Side-chain substitutions in a nanobody designed against a Streptomyces DeoR family regulator

The target is a DeoR family transcriptional regulator from Streptomyces, possibly a single domain of it: MTREERWRRLLDLLVERDGLEVEAAAEALGVSAATIRRDLDRLAEQQLLVRTRGGAVPHGVSYELPLRYRTS

The starting nanobody, numbered sequentially rather than by an antibody scheme, is: QVQLVESGGGLVQTGDSLRLSCAASGRTSSLTTMGWFRQAPGKERELVAAIILEVGNTYYADFAKGRFTISRDNAKNMLYLRMSSLKPEDTAVYYCAAMKRLRSLRRPENYDYWGQGTQVTVSS

The predicted pose of the binder on its target:
């Protein structure tokens, strides 16, 4: 799976689920959690998502998904 | 800072195809996402299709799947919507929209820039 394909799938998960978790994405895409973390960091640099402790959410989300009451 | 101008609307018959264009100008490098919305009389503005510019992901409303194609030409700063198998219920004003940061795609309030719209009328 190319990085381009992996980024598309990550953004699909983000958009469809209003967020994603690193471990679930790693399992779904068949890659390491470290690879997912690097991808999310690069996508955040491009303003395509906001990093959370264990994943990412779209911009404008006040609470993390699926547990919207968590704090930093 | 970003200006969007739609063109290509008009009167067509059921079953026809039509391509809408949106010319983007200004500080377009700040944009992450562009899309098409439509609004029929008495209805809320609704998402038709969106594209994430850097990565190329496309998203479609259910009514558009299989009939409409969103695409872009980065060199010309153009966004397109090719509509095929048009139906009278596709009659609406179609708007080009863009956002700086990727947010939920279906909410019109998340889009920072809007065109003036172009009318598409599909007769039976």
């Amino acid at each position: 799976m190319t990085r381009e394909e992996r980024w598309r799938r990550l953004l699909d998960l983000l958009v469809e689920r209003d967020g994603l978790e690193v471990e679930a994405a790693a399992e779904a895409l068949g890659v390491s959690a470290a690879t997912i973390r690097r991808d999310l960091d690069r996508l955040a640099e491009q303003q395509l998502l906001v990093r959370t402790r264990g994943g990412a959410v779209p911009h404008g989300v006040s609470y993390e998904l699926p547990l919207r009451y968590r704090t930093s | 800072q970003v200006q969007l101008v739609e063109s290509g609307g008009g009167l067509v018959q059921t079953g026809d195809s039509l391509r809408l264009s949106c010319a983007a100008s200004g500080r377009t490098s700040s944009l992450t996402t562009m899309g098409w919305f439509r609004q029929a009389p008495g209805k809320e503005r609704e998402l038709v299709a969106a594209i994430i510019l850097e990565v190329g992901n496309t998203y479609y409303a259910d009514f558009a799947k299989g009939r409409f194609t969103i695409s872009r030409d980065n060199a010309k700063n153009m966004l397109y919507l090719r509509m095929s198998s048009l139906k009278p219920e596709d009659t609406a004003v179609y708007y080009c929209a863009a956002m700086k940061r990727l947010r939920s795609l279906r909410r019109p309030e998340n889009y920072d820039y809007w065109g003036q719209g172009t009318q598409v009328t599909v007769s039976s």

All structures and outcomes described here come from computational prediction of the binding interface, not from measurement.

The first step is E54A in CDR2, where the glutamate only grazes the target's Q46. Predicted binding is improved, and this design becomes the template. The alanine is just as marginal a contact, and the binder's V55 stops packing against target R8. The contacts do not explain the gain, although shedding a charge that has no partner may help.

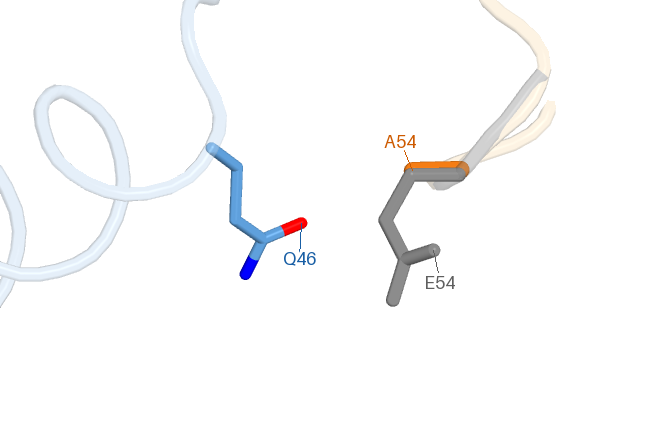
E54A beside target Q46, with the old side chain in gray, the new one in orange and target residues in blue. Here and below, any dashes link polar atoms that lie close in one sampled model; the description keeps to bonds found in a majority of the models.

R101Q changes a CDR3 arginine that rests against the target's H59. Predicted binding is essentially unchanged, so the template keeps R101. The glutamine still lies on H59, and also packs against and hydrogen-bonds to target Q47. A positive charge therefore seems dispensable here.

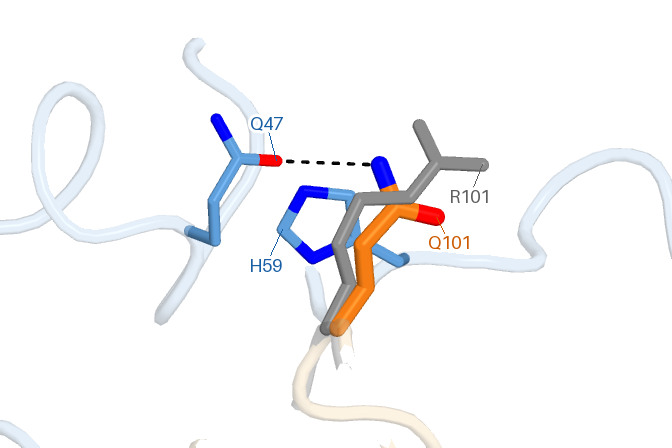
R101Q with target Q47 and H59, the old binder superimposed on the new pose.

The neighbouring CDR3 leucine, altered by L102F, packs against target L48 and hydrogen-bonds through its backbone to Q47 and H59. The substitution is predicted to be tolerated, without benefit, and is not adopted. Phenylalanine preserves those interactions and extends to the target's L14, V15 and P58. The backbone bonds, available to either residue, may matter more than extra hydrophobic coverage.

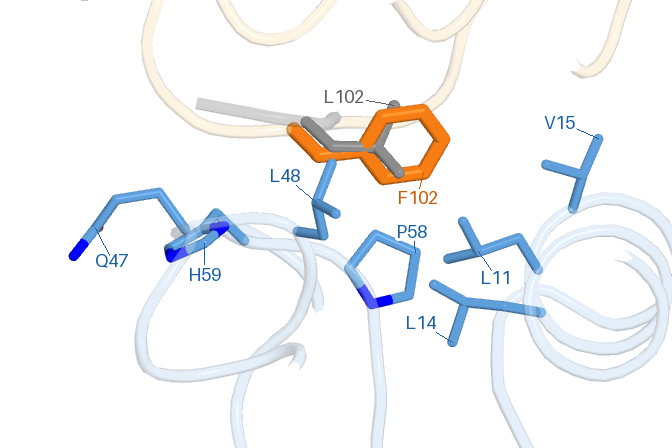
L102F with target L11, L14, V15, Q47, L48, P58 and H59.

The next step, L102F/S104R, combines that substitution with replacement of a CDR3 serine that hydrogen-bonds to target D18. The pair is predicted to strengthen binding, and both enter the template. F102 covers the target's L14, V15 and L48, while R104 forms a salt bridge with D18 and packs against D18 and V61. Since L102F alone made no difference, the arginine is the likely source of the gain, its long, cationic side chain suiting an acidic loop residue.

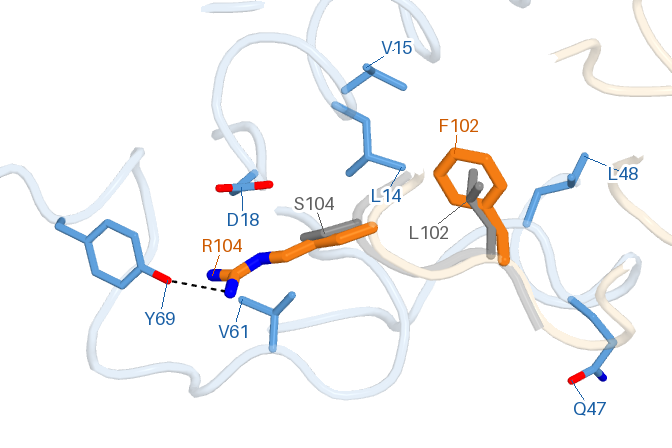
L102F/S104R with target L14, V15, D18, Q47, L48, V61 and Y69.

N57Q lengthens a CDR2 asparagine that packs against target R8 and hydrogen-bonds to both the R8 backbone and D12. By the model, the variant is much less likely to bind, and N57 stays. No reliable pose emerges, so new contacts cannot be described. One extra methylene may carry the amide beyond the point where it can reach both partners.

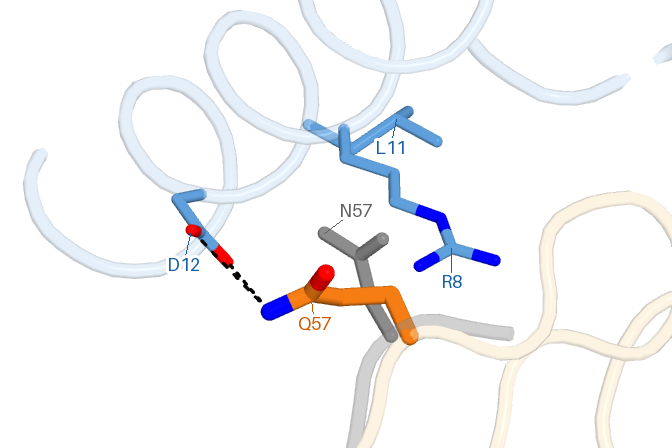
N57Q with target R8, L11 and D12.

F102L/R103G restores the leucine in place of the phenylalanine lying on target L14, V15 and L48, and removes a CDR3 arginine that packs against H59. Predicted binding is improved, and the template takes both substitutions. L102 retains the backbone bonds and the L48 contact, whereas G103 only brushes the target's P58 and H59. The earlier equivalence of leucine and phenylalanine points to the glycine, although it is not tested alone. With less contact rather than more, the benefit may lie in backbone freedom that lets the loop settle.

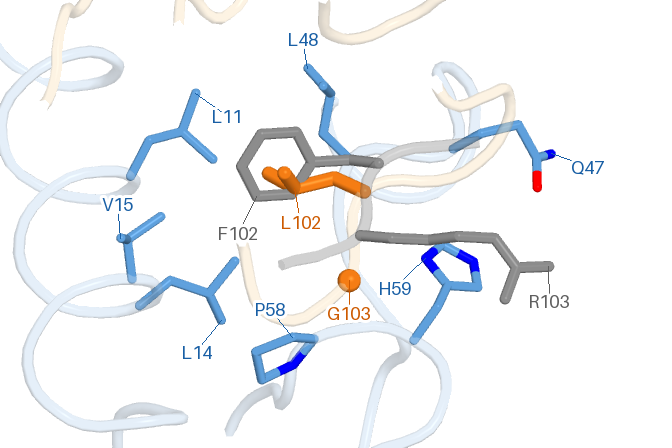
F102L/R103G with target L11, L14, V15, Q47, L48, P58 and H59.

In I52F/R106E, the CDR2 isoleucine packs against target L11, and the CDR3 arginine has no persistent partner. This design is predicted to bind far more weakly and is discarded. F52 touches both L11 and V15 on the target, and E106 remains out of contact. The ring may crowd the helix, or the new negative charge may be unfavourable near an acidic surface; the two cannot be separated.

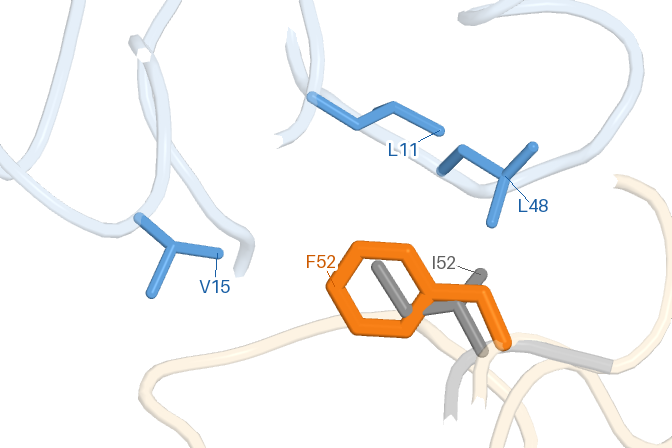
I52F with target L11, V15 and L48.

G103L places a side chain where glycine just skims the target's P58 and H59. Predicted binding is sharply reduced, and the glycine is retained. The leucine packs against H59, but the binder's R101, R104 and L105 lose their packing on target Q47, D18 and V15, respectively. This suggests that CDR3 shifts to accommodate it. Size alone is an incomplete explanation, since earlier templates carry arginine here.

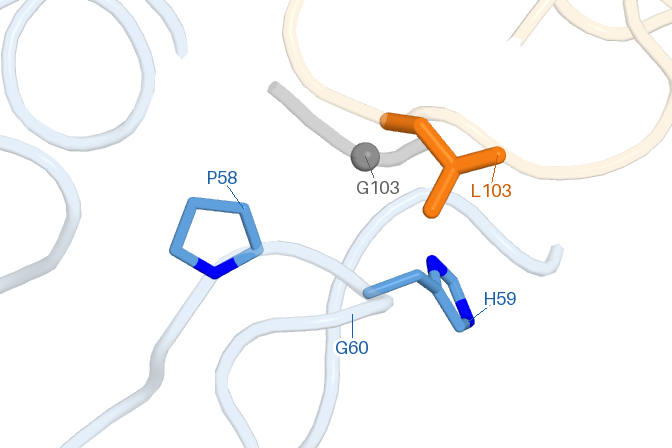
G103L with target P58, H59 and G60.

N57F/Y59W alters two CDR2 residues that hydrogen-bond to target D12, with N57 also engaging R8 and Y59 packing against V15. The combination is predicted to be severely damaging and is not carried forward. The model finds no convincing arrangement of the complex. Phenylalanine cannot replace the amide's hydrogen bonds and tryptophan lacks the tyrosine hydroxyl, so either substitution could be responsible.

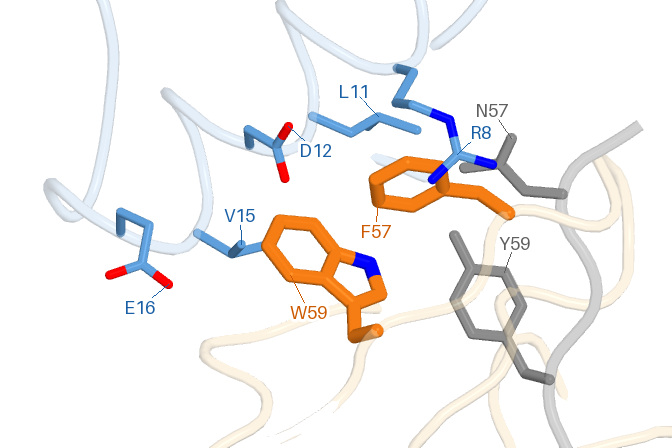
N57F/Y59W with target R8, L11, D12, V15 and E16.

Y59S/R104S shortens the tyrosine contacting target D12 and V15, together with the arginine that, in the current template, packs against D18 and V61 and forms salt bridges with D18 and E64. Predicted binding falls steeply, and the template stands. Neither serine keeps a stable contact with the target. Both are probably too short for these sites in this pose, although their shares of the loss are unknown.

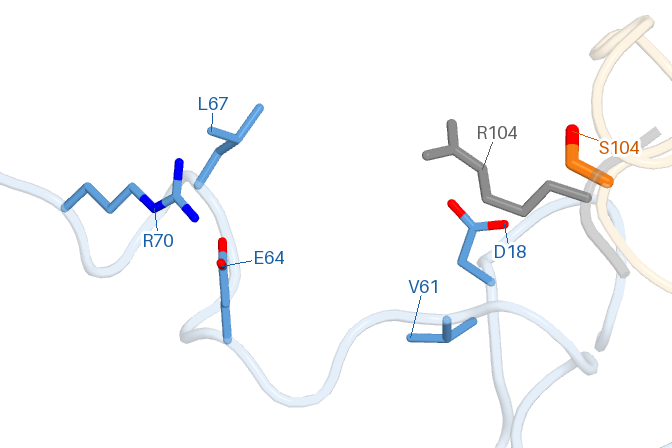
R104S with target D18, V61, E64, L67 and R70.

R101M/L105M replaces the CDR3 arginine lying against target Q47 and H59 and the leucine lying against V15. The variant is predicted to bind much more weakly, so neither methionine is kept. M101 holds H59 but not Q47, M105 still meets V15, and the binder's R104 loses its packing on target V61. Position 101 may prefer a polar end, as arginine and glutamine both have, or position 105 may need leucine's branched shape.

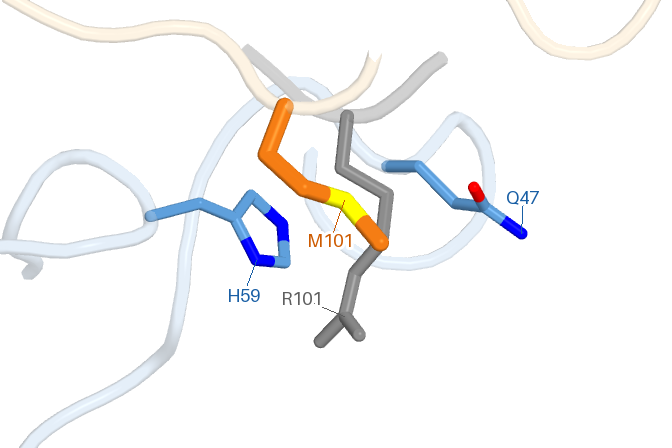
R101M with target Q47 and H59.

N57G/G103R removes the amide that bonds to target R8 and D12, and returns arginine to the position where glycine lightly touches P58 and H59. Binding is far less likely by the model, and both substitutions are dropped. There is no dependable pose to inspect. Because R103 is compatible with a docked complex in earlier templates, loss of the asparagine is the more probable cause.

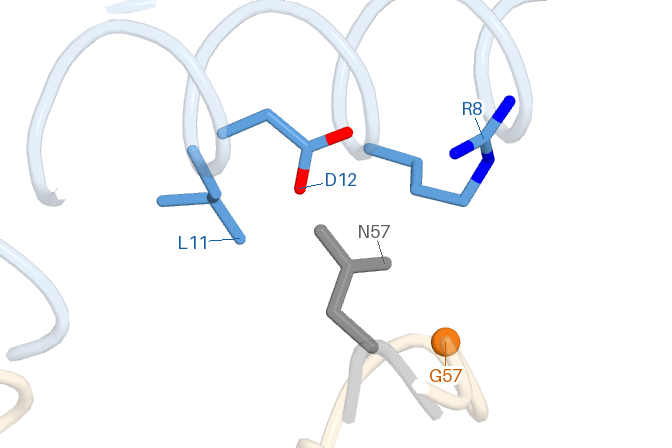
N57G with target R8, L11 and D12.

N57K exchanges the same asparagine, with its bonds to the target's R8 backbone and D12, for lysine. The substitution is predicted to weaken binding greatly, leaving the template as it is. K57 forms a salt bridge with D12 but gives up R8, against which the binder's V55 now packs. Charge pairing apparently cannot replace a short amide that meets both partners, a reading consistent with the glutamine, phenylalanine and glycine variants.

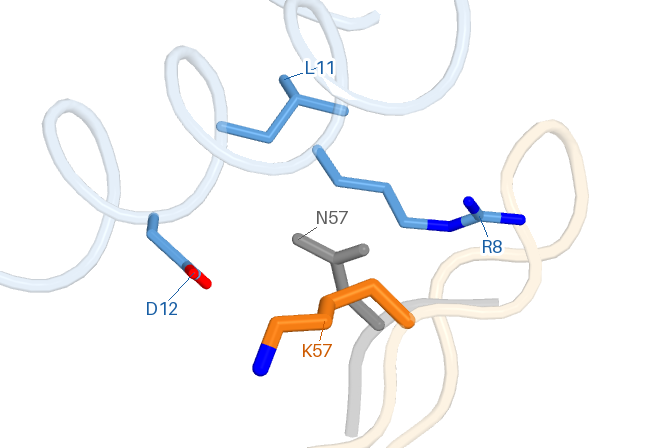
N57K with target R8, L11 and D12.

T32I/R106Q changes a CDR1 threonine that packs against target Q47 and L48, along with the CDR3 arginine that lacks a steady partner. Predicted binding is greatly reduced, and the pair is set aside. I32 only skirts the target's Q46, Q47 and L48, Q106 makes no lasting contact, and the binder's R101 loses its packing on Q47. The larger isoleucine may fit poorly. However, both designs that remove R106 fare badly, so an indirect role for its charge remains possible.

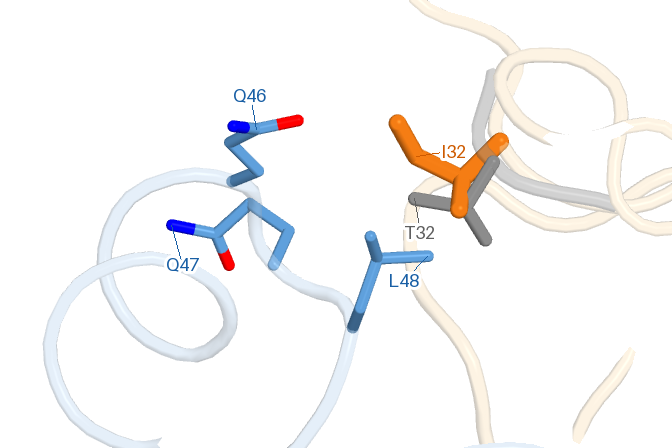
T32I with target Q46, Q47 and L48.

In V55T/R107I, the CDR2 valine packs against target L11 and hydrogen-bonds through its backbone to R8, while the CDR3 arginine forms a salt bridge with E64. Predicted binding is about the same, and the template is not replaced. The similarly shaped threonine keeps the L11 packing without the R8 bond, and I107 makes no consistent contact. Unless the substitutions offset each other, neither lost interaction appears essential.

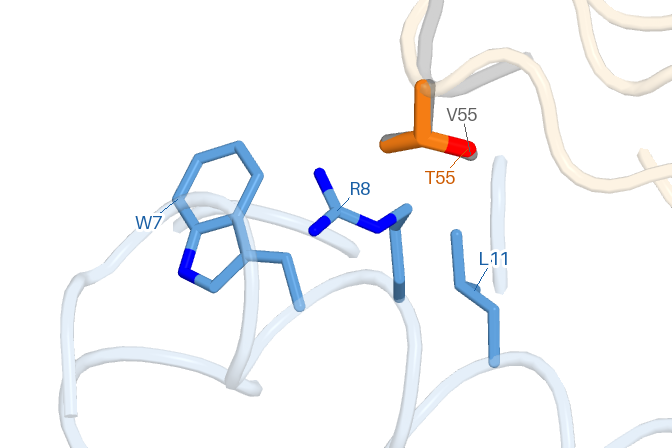
V55T with target W7, R8 and L11.

Y59T/R104S again replaces the tyrosine that meets target D12 and V15 and the arginine that meets D18, V61 and E64. The step is predicted to be highly damaging and is rejected. No trustworthy pose is obtained. Threonine, like serine, probably lacks the reach of tyrosine, but the shared R104S substitution could account for much of both losses.

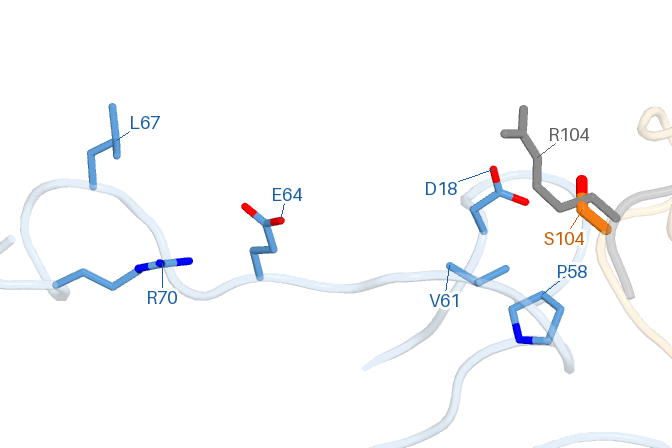
R104S with target D18, P58, V61, E64, L67 and R70.

The best design overall is thus the template from the sixth step, carrying E54A/R103G/S104R. It has a confidently modelled interface and is predicted to bind far more tightly than the starting nanobody.

Its sequence is: QVQLVESGGGLVQTGDSLRLSCAASGRTSSLTTMGWFRQAPGKERELVAAIILAVGNTYYADFAKGRFTISRDNAKNMLYLRMSSLKPEDTAVYYCAAMKRLGRLRRPENYDYWGQGTQVTVSS

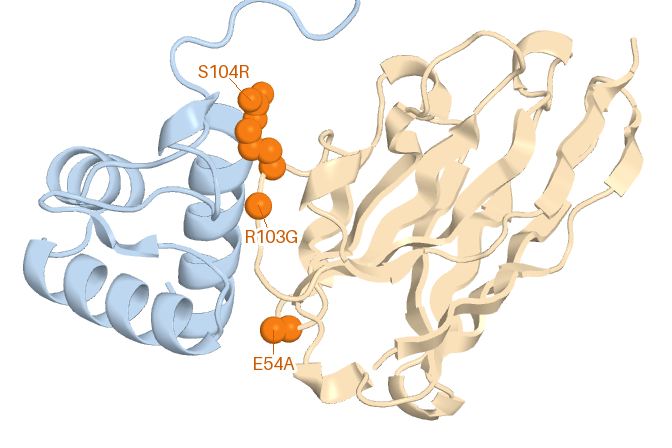
The whole final complex, with the target in pale blue, the binder in pale orange and side chains that differ from the start as orange spheres.

Against this target, the predictions favour a binder that meets the R8 and D12 helix with a short amide at position 57, the clearest requirement, and the acidic D18 and E64 with a long cationic side chain at 104. The binder's L102 supplies backbone bonds to target Q47 and H59, and either leucine or phenylalanine serves there. Small residues are favoured at 54 and 103, and arginine or glutamine at 101. On the less direct evidence of paired substitutions, the binder should keep Y59 against target D12 and V15, I52 against L11, L105 against V15 and T32 against Q47 and L48, as well as R106, while positions 55 and 107 appear more permissive. The predictions argue against replacing N57, placing leucine at 103, shortening 59 and 104 together, or adding hydrophobic bulk merely to gain contact.